Researcher: The target is a SHOCT domain-containing protein from Bacillus, possibly just one domain of it: MAFLFTNEEVYNSAFGKKRRASGAFRKTYYAAQPLLGKKNQVIMEAIFGVLNDKKFGTQGLLIATKENLYHIADKAGAHRIISWSYNEITSITILKETFTGFQIDLKTHKEEFLIKGIQEGDHDKFVNYVRKEIQTAQKNNDPSPAQSTHQHLSDFDMIASEIRKYAELKEEGLLTEEEFTAKKKQLLKL

The starting design is a 65-residue minibinder: MKDILDMNDEELAKVMKEHIREDPQSAEWAKMLLSRYRKSKDPGLREALKNNMSGLYEKYLFRQQ

Backbone model:
């Protein structure tokens, strides 16, 4: 069933636009989906650009979910993921358009990141969404965001959250009692 | 052929349940996307969930070639 390939239009589902995305964009998007799916993350906005990490640039998708910001690259069969919690981001700013595309400056408490050559994706909509999520994270007034990367507390909370998600699937008839019990045992390593 | 983005909730659920049955590799997160869509009242989140389901379905179609 190939409903999107009858003409030159190619589906760009993450952005709601019906236009042909570049091969590099599509390849990276399809590599990102299972990685984000395993994290139960929904792509809210995405743009395609080069992340400058001091010495080298890595082309990939800058992806905003409700929980985190990600940069995901699919380079030579290897996947590189960098993530930021909205609590650790202090600002995101659109810089002037260059010959190669738009630039975005991303500042955290620890570092500054530059994303360059943005030509694919709605950079205004992306930045507006990320700013909204940063503001929401700040208003929650959580005193622990600087240490939220520590594993001890998040491991227990992650397991409980996963079990709750599967219980909801069972309530909806999308998962049988047997499947839920098996998954619960898997998550608890029993 | 109707674009997933143009489907109503009943049509979308039908197509996604067929996908879940046909593609075990993506079935788990396809179920989660559909579940969140059915529960969400936020138009922005609903749009994002439909986009994510459509992209997942497109990946499935590419793999079948």
């Amino acid at each position: 069933m190939a409903f999107l390939f009858t003409n030159e239009e190619v589906y760009n589902s993450a952005f709601g636009k019906k236009r042909r995305a570049s091969g590099a964009f599509r390849k990276t998007y399809y590599a990102a989906q299972p990685l984000l799916g395993k994290k139960n993350q929904v792509i809210m906005e995405a743009i395609f650009g080069v992340l400058n990490d001091k010495k080298f640039g890595t082309q990939g998708l800058l992806i905003a979910t409700k929980e985190n910001l990600y940069h995901i690259a699919d380079k030579a069969g290897a996947h590189r993921i960098i993530s930021w919690s909205y609590n650790e981001i202090t600002s995101i700013t659109i810089l002037k358009e260059t010959f190669t595309g738009f630039q975005i400056d991303l500042k955290t408490h620890k570092e500054e990141f530059l994303i360059k050559g943005i030509q694919e994706g709605d950079h205004d909509k992306f930045v507006n969404y990320v700013r909204k999520e940063i503001q929401t994270a700040q208003k929650n007034n959580d005193p622990s965001p600087a240490q939220s990367t520590h594993q001890h507390l998040s491991d227990f909370d992650m397991i409980a959250s996963e079990i709750r998600k599967y219980a909801e699937l069972k309530e909806e008839g999308l998962l049988t009692e047997e499947e839920f019990t098996a998954k619960k045992k898997q998550l608890l390593k029993l | 052929m109707k674009d997933i983005l143009d489907m109503n909730d009943e049509e979308l659920a039908k197509v996604m349940k067929e996908h879940i049955r046909e593609d075990p590799q993506s079935a788990e997160w396809a179920k989660m996307l559909l579940s969140r869509y059915r529960k969400s009242k936020d138009p922005g989140l609903r749009e994002a969930l439909k986009n994510n389901m459509s992209g997942l379905y497109e990946k499935y179609l590419f793999r079948q070639q």

Where does it sit?

Modeller: Binder helix 3 lies against the target's helical Tyr30 and Gln33, the loop-to-strand stretch from Val42 to Met44, and Phe3 and Leu4 near the N-terminus. Binder helix 2 meets target Gly37 and a C-terminal patch including Tyr166, Glu172 and Leu174. Every structure and binding effect here is a computational prediction, not a measurement.

Researcher: Each step mutates the baseline, the best design so far. What about arginine 36 to asparagine, glycine 44 to phenylalanine and glycine 55 to proline?

Modeller: All three old residues only graze the target: Arg36 near its Asn40, Gly44 near its Met44, Gly55 near its Tyr30 and Gln33. Computed binding goes down sharply, and no reliable pose emerges. Proline may disrupt helix 3, though any of these mutations could be responsible.

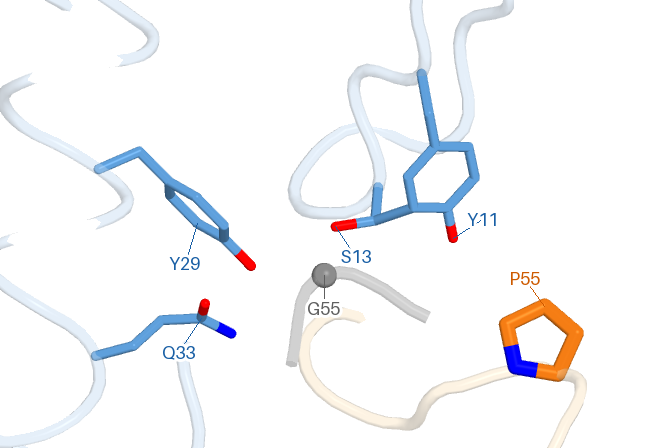
Glycine 55 to proline, overlaid on the earlier pose near target Tyr29 and Gln33, with old side chains gray, new ones orange and target residues blue. These views use one predicted model apiece and draw its polar contacts as dashes; the discussion ignores those that don't recur across predictions.

Researcher: And glycine 55 to glutamate, tyrosine 57 to methionine and glutamate 58 to phenylalanine?

Modeller: Besides Gly55's light contacts, Tyr57 rests on target Phe3, and Glu58 on target Leu4, Tyr11 and Tyr30. The variant underperforms in silico, with an uncertain placement. As with proline, position 55 may lack room for a side chain.

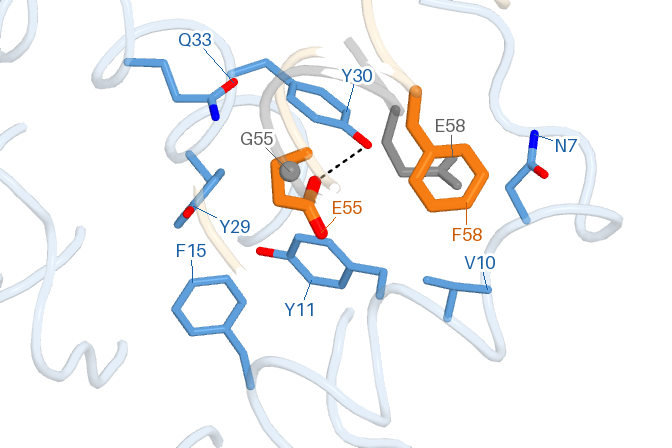
Glycine 55 to glutamate and glutamate 58 to phenylalanine, near target Tyr11, Tyr30 and Gln33.

Researcher: What happens with leucine 5 to arginine, leucine 45 to isoleucine and serine 54 to phenylalanine?

Modeller: Only Leu45 has a steady contact, with target Met44. Computed binding is essentially unchanged, so the baseline stays. Ile45 loses that contact, while Arg5 brushes target Thr6 and Glu9, and Phe54 brushes target Asn7. Small gains and losses may cancel.

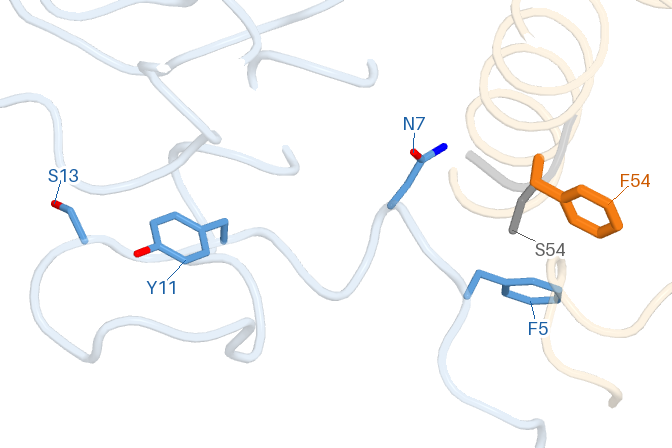
Serine 54 to phenylalanine, near target Phe5, Asn7 and Tyr11.

Researcher: Take isoleucine 4 to leucine, asparagine 52 to tyrosine and serine 54 to leucine.

Modeller: Ile4 touches target Phe3, and Ser54 has no regular partner. Asn52 sits against target Val42 and Ile43, hydrogen-bonding to the Ile43 backbone and, through its own backbone, to target Gln33. This design underperforms badly in silico and has no dependable pose. I suspect tyrosine cannot reproduce asparagine's close polar fit.

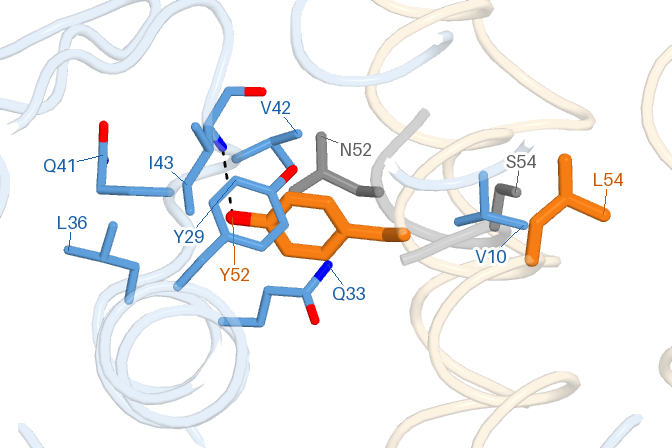
Asparagine 52 to tyrosine and serine 54 to leucine, near target Gln33, Val42 and Ile43.

Researcher: How about lysine 31 to arginine with leucine 56 to phenylalanine?

Modeller: Lys31 lies on target Leu169 and Leu174 and hydrogen-bonds to the latter's backbone; Leu56 skims target Gln33. Computed binding goes down. Both replacements are bulkier, but without a trustworthy pose the cause is unclear.

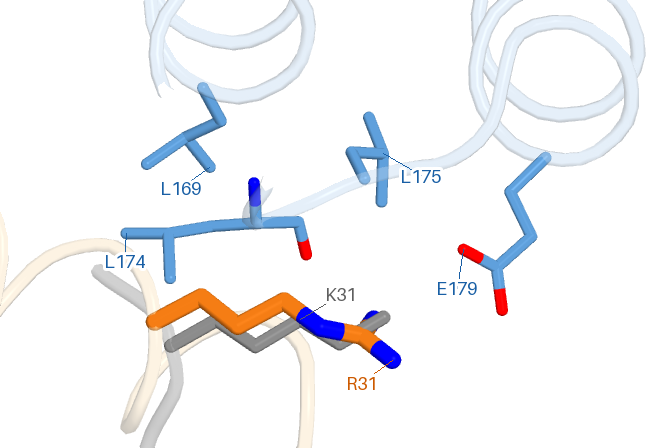
Lysine 31 to arginine, near target Leu169, Leu174 and Glu179.

Researcher: Leucine 5 to tryptophan, glutamate 28 to lysine and serine 54 to proline?

Modeller: Leu5 and Ser54 make no lasting contact. Glu28 packs against and hydrogen-bonds to target Tyr166, and forms a salt bridge with target Lys183. The drop in computed binding is large, and the pose is unresolved. Lys28 might repel target Lys183, or proline might distort helix 3.

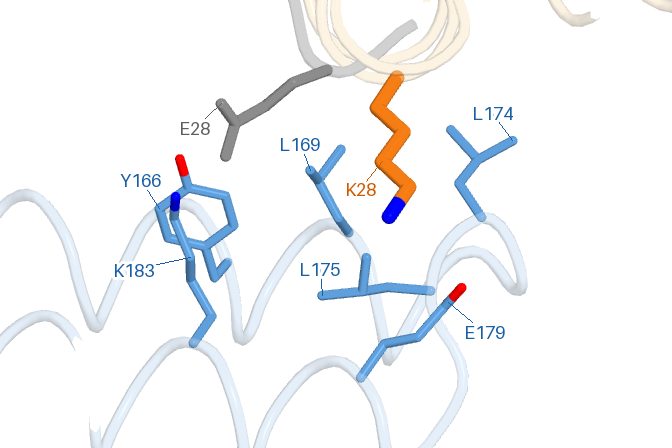
Glutamate 28 to lysine, overlaid on the earlier pose near target Tyr166 and Lys183.

Researcher: What of arginine 36 to lysine, asparagine 52 to alanine and lysine 59 to aspartate?

Modeller: Arg36 grazes the target's Asn40 loop, Asn52 bonds to the target's Ile43 backbone, and Lys59 lies on target Tyr30. The trio heavily underperforms in silico, again without a credible pose. Alanine, like tyrosine, lacks asparagine's amide, which may matter, though aspartate is also suspect.

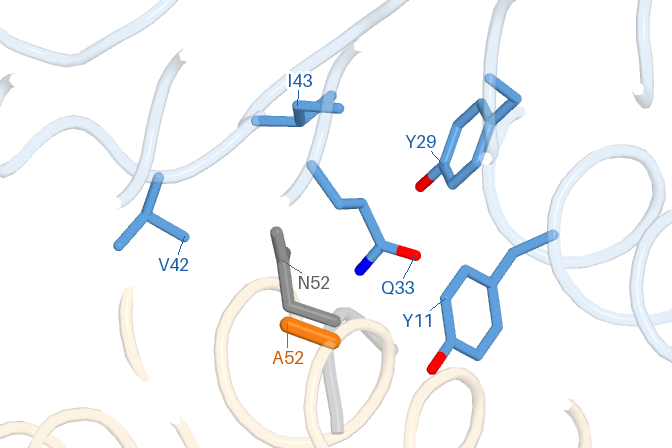
Asparagine 52 to alanine, near target Gln33, Val42 and Ile43.

Researcher: And glutamine 25 to glutamate with lysine 59 to tyrosine?

Modeller: Gln25, in a binder loop, has no steady partner, while Lys59 rests on target Tyr30. Computed binding goes up greatly, making this the baseline. Glu25 stays clear of the target, but Tyr59 covers both target Tyr30 and Pro34. Aromatic rings pack well against proline, so tyrosine is the likelier contributor, although it is not tested alone.

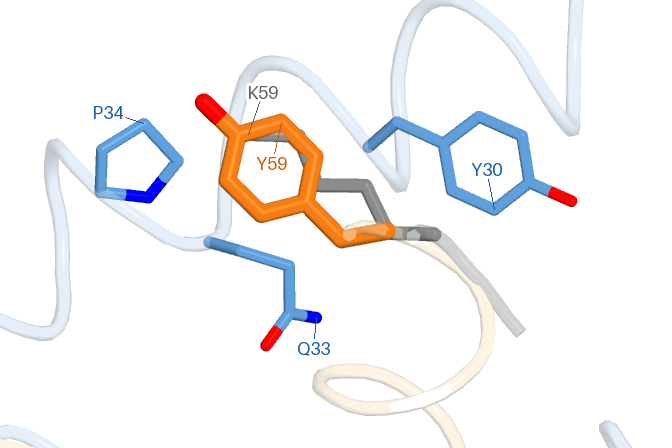
Lysine 59 to tyrosine, near target Tyr30, Gln33 and Pro34.

Researcher: What about tryptophan 29 to tyrosine, asparagine 51 to serine and phenylalanine 62 to tyrosine?

Modeller: Trp29 now lies along target Gly37, Asn40, Gln41 and Val42. Asn51 skims the target's Tyr29, and Phe62 contacts its Tyr30. The variant outperforms the baseline in silico and replaces it. The binder's Tyr29 adds a hydrogen bond to the target's Gln41 backbone, Ser51 lightly meets the target's N-terminal loop, and Tyr62 stays on target Tyr30. That new bond plausibly helps.

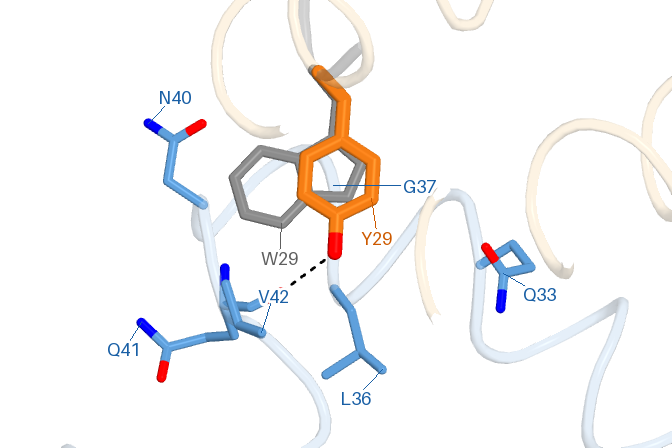
Tryptophan 29 to tyrosine, near target Gly37, Asn40 and Gln41.

Researcher: Now leucine 49 to alanine, glutamate 58 to isoleucine and tyrosine 59 to phenylalanine.

Modeller: Leu49 sits on target Val42, Glu58 on target Phe5, and Tyr59 across target Tyr30, Gln33 and Pro34. Computed binding goes down. The pose shifts: Phe59 moves to target Phe25, Arg26, Tyr29 and Tyr30, Ile58 meets target Val10, and Ala49 hardly reaches target Val42. The binder's Tyr29 loses its backbone bond, so the new packing apparently fails to repay what is lost.

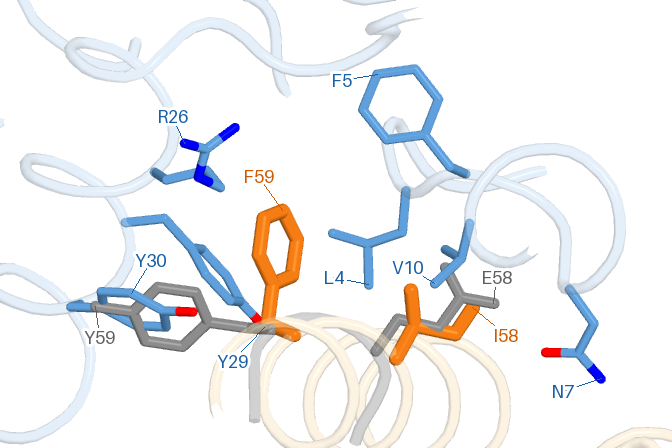
Tyrosine 59 to phenylalanine and glutamate 58 to isoleucine, with the old binder overlaid on the new pose near target Val10, Arg26 and Tyr30.

Researcher: Glutamate 47 to glutamine, tyrosine 59 to aspartate and tyrosine 62 to arginine?

Modeller: Glu47 touches target Met1, and both tyrosines lean on target Tyr30. In silico, this underperforms by a wide margin. Gln47 just brushes target Phe3. Asp59 and Arg62 still reach target Tyr30, but position 59 leaves target Gln33 and Pro34, probably because aspartate is too short and polar.

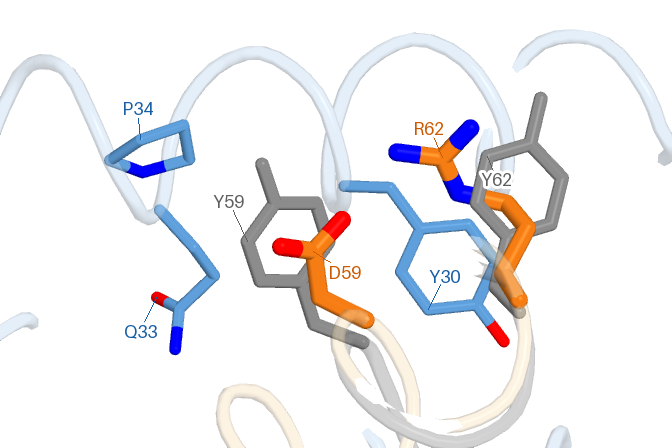
Tyrosine 59 to aspartate and tyrosine 62 to arginine, near target Tyr30, Gln33 and Pro34.

Researcher: How do glutamate 28 to aspartate, lysine 39 to glutamine and leucine 45 to phenylalanine fare?

Modeller: Glu28 engages target Tyr166 and Lys183, Lys39 forms salt bridges with target Glu168 and Glu172, and Leu45 touches target Met44. Computed binding goes up, and all three carry forward. Asp28 and Gln39 lose their partners, as binder Ser35 loses target Glu172, while Phe45 spreads over target Val42, Met44 and Lys66. The broader nonpolar contact may outweigh those polar links.

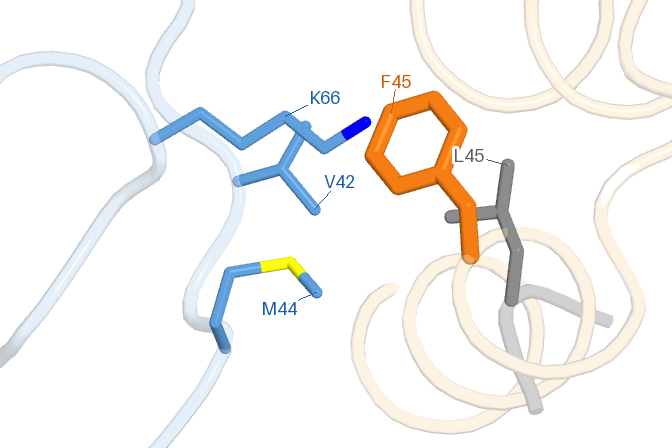
Leucine 45 to phenylalanine, near target Val42, Met44 and Lys66.

Researcher: And tyrosine 59 to aspartate with tyrosine 62 to lysine?

Modeller: Both rings contact target Tyr30, and Tyr59 also covers target Gln33 and Pro34. Computed binding goes down steeply. Asp59 keeps only target Tyr30, and Lys62 turns to a salt bridge with target Glu8. Binder Leu5 and Ser51 lose contacts with the target's N-terminal loop. The charge pair seems a poor substitute for aromatic packing.

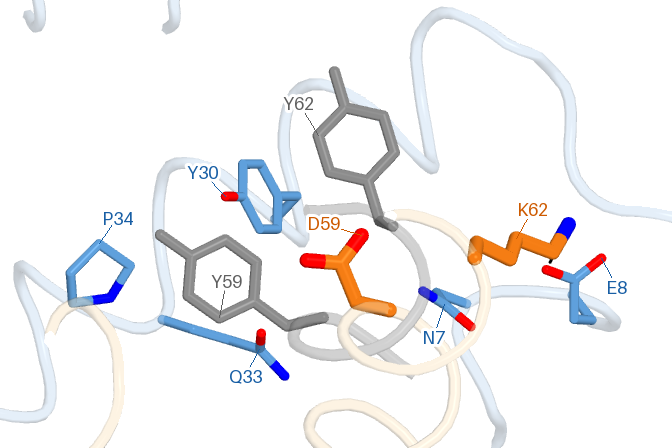
Tyrosine 59 to aspartate and tyrosine 62 to lysine, near target Glu8, Tyr30 and Pro34.

Researcher: Consider lysine 31 to methionine, arginine 38 to aspartate and glutamate 58 to aspartate.

Modeller: Lys31 and Arg38 have no stable partners in this baseline. Glu58 lies on target Phe5 and hydrogen-bonds to the target's Asn7 backbone, close to the like-charged target Glu8. The result greatly underperforms in silico, with no convincing pose. Aspartate may fall short of that backbone, or the other mutations may unsettle helix 2.

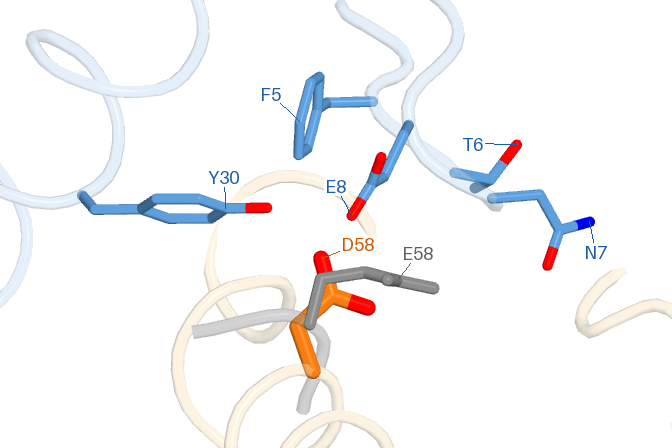
Glutamate 58 to aspartate, overlaid on the earlier pose near target Phe5, Asn7 and Glu8.

Researcher: What about tyrosine 59 to tryptophan and tyrosine 62 to proline?

Modeller: These are again the rings on target Tyr30, with Tyr59 extending to target Gln33 and Pro34. Computed binding goes down a long way. Trp59 keeps only target Tyr30, Pro62 makes no steady contact, and binder Tyr29 and Ser51 lose their backbone bonds. Tryptophan may fit poorly, or proline may disturb the helix.

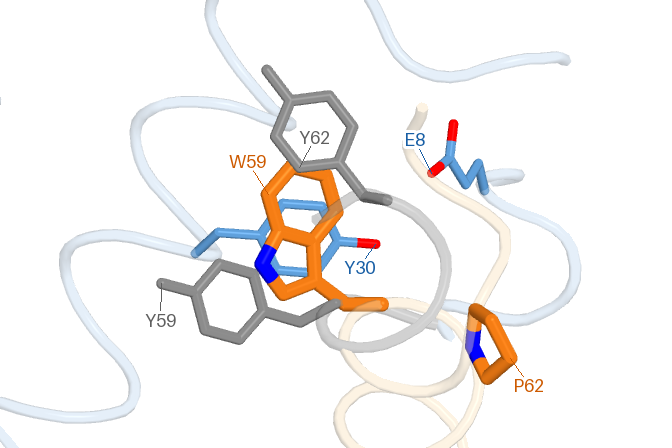
Tyrosine 59 to tryptophan and tyrosine 62 to proline, with the old binder overlaid on the new pose near target Glu8 and Tyr30.

Researcher: Tyrosine 29 to valine with arginine 38 to valine?

Modeller: The binder's Tyr29 lies on target Leu36 and Gly37 and bonds to the target's Gln41 backbone; Arg38 has no regular partner. The pair markedly underperforms in silico. The pose moves, with Val29 on target Gly37 and Lys38, Val38 grazing target Glu168 and Leu169, and binder Tyr59 off target Gln33. Valine lacks tyrosine's reach and hydroxyl, which probably contributes.

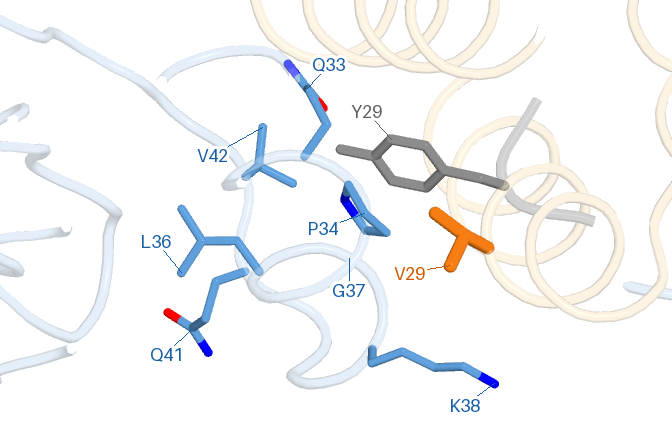
Tyrosine 29 to valine, near target Gly37, Lys38 and Gln41.

Researcher: And glutamate 47 to glutamine, serine 51 to asparagine and tyrosine 59 to aspartate?

Modeller: Glu47 skims target Met1 and Ala2, Ser51 hydrogen-bonds to the target's Phe3 backbone, and Tyr59 spans target Tyr30, Gln33 and Pro34. There is a large fall in computed binding. Gln47 loses contact, Asn51 only brushes target Leu4, and Asp59 retains just target Tyr30, which binder Tyr62 leaves. Losing both the ring and the backbone bond is a likely cause.

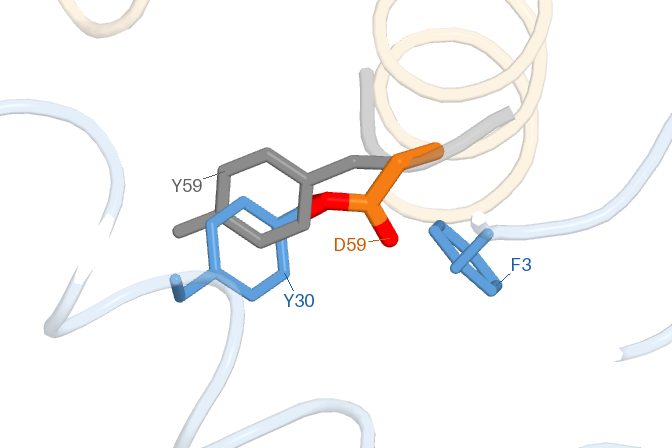
Tyrosine 59 to aspartate, with the old binder overlaid on the new pose near target Phe3 and Tyr30.

Researcher: Which design is best overall?

Modeller: The baseline that gains Phe45. It far outperforms the start in silico, with a confidently predicted interface. It carries Glu25, Asp28, Tyr29, Gln39, Phe45, Ser51, Tyr59 and Tyr62: MKDILDMNDEELAKVMKEHIREDPESADYAKMLLSRYRQSKDPGFREALKSNMSGLYEYYLYRQQ

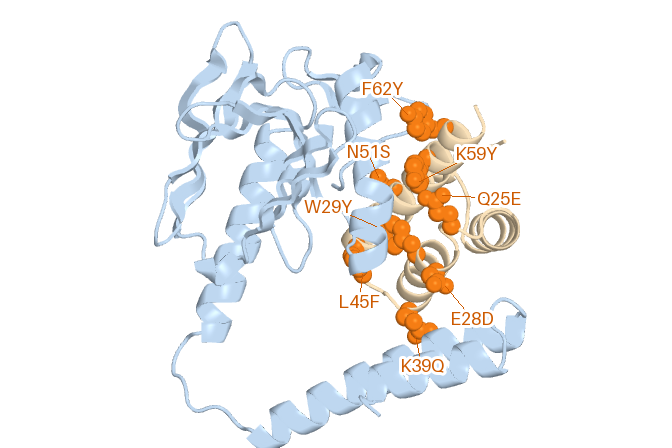
The whole final complex, with the target pale blue, the binder pale orange and side chains that differ from the start as orange spheres.

Researcher: So what does this target want from a binder?

Modeller: The predictions favor tyrosines at binder positions 59 and 62 over the target helix bearing Tyr30, with Tyr59 reaching its Gln33 and Pro34. They favor nonpolar cover of target Val42 and Met44 from Phe45, Ala48 and Leu49, and Leu5 against the target's N-terminal loop. They also favor polar groups that reach the target's backbone: Tyr29 to Gln41, Ser51 to Phe3, Asn52 to Ile43 and Glu58 to Asn7. Salt bridges to the target's C-terminal patch appear dispensable.

They disfavor aspartate at 59, proline in helix 3, valine at 29, and replacing binder Asn52, Gly55 or Glu58. Since mutations always come in groups, each single-position preference remains an inference.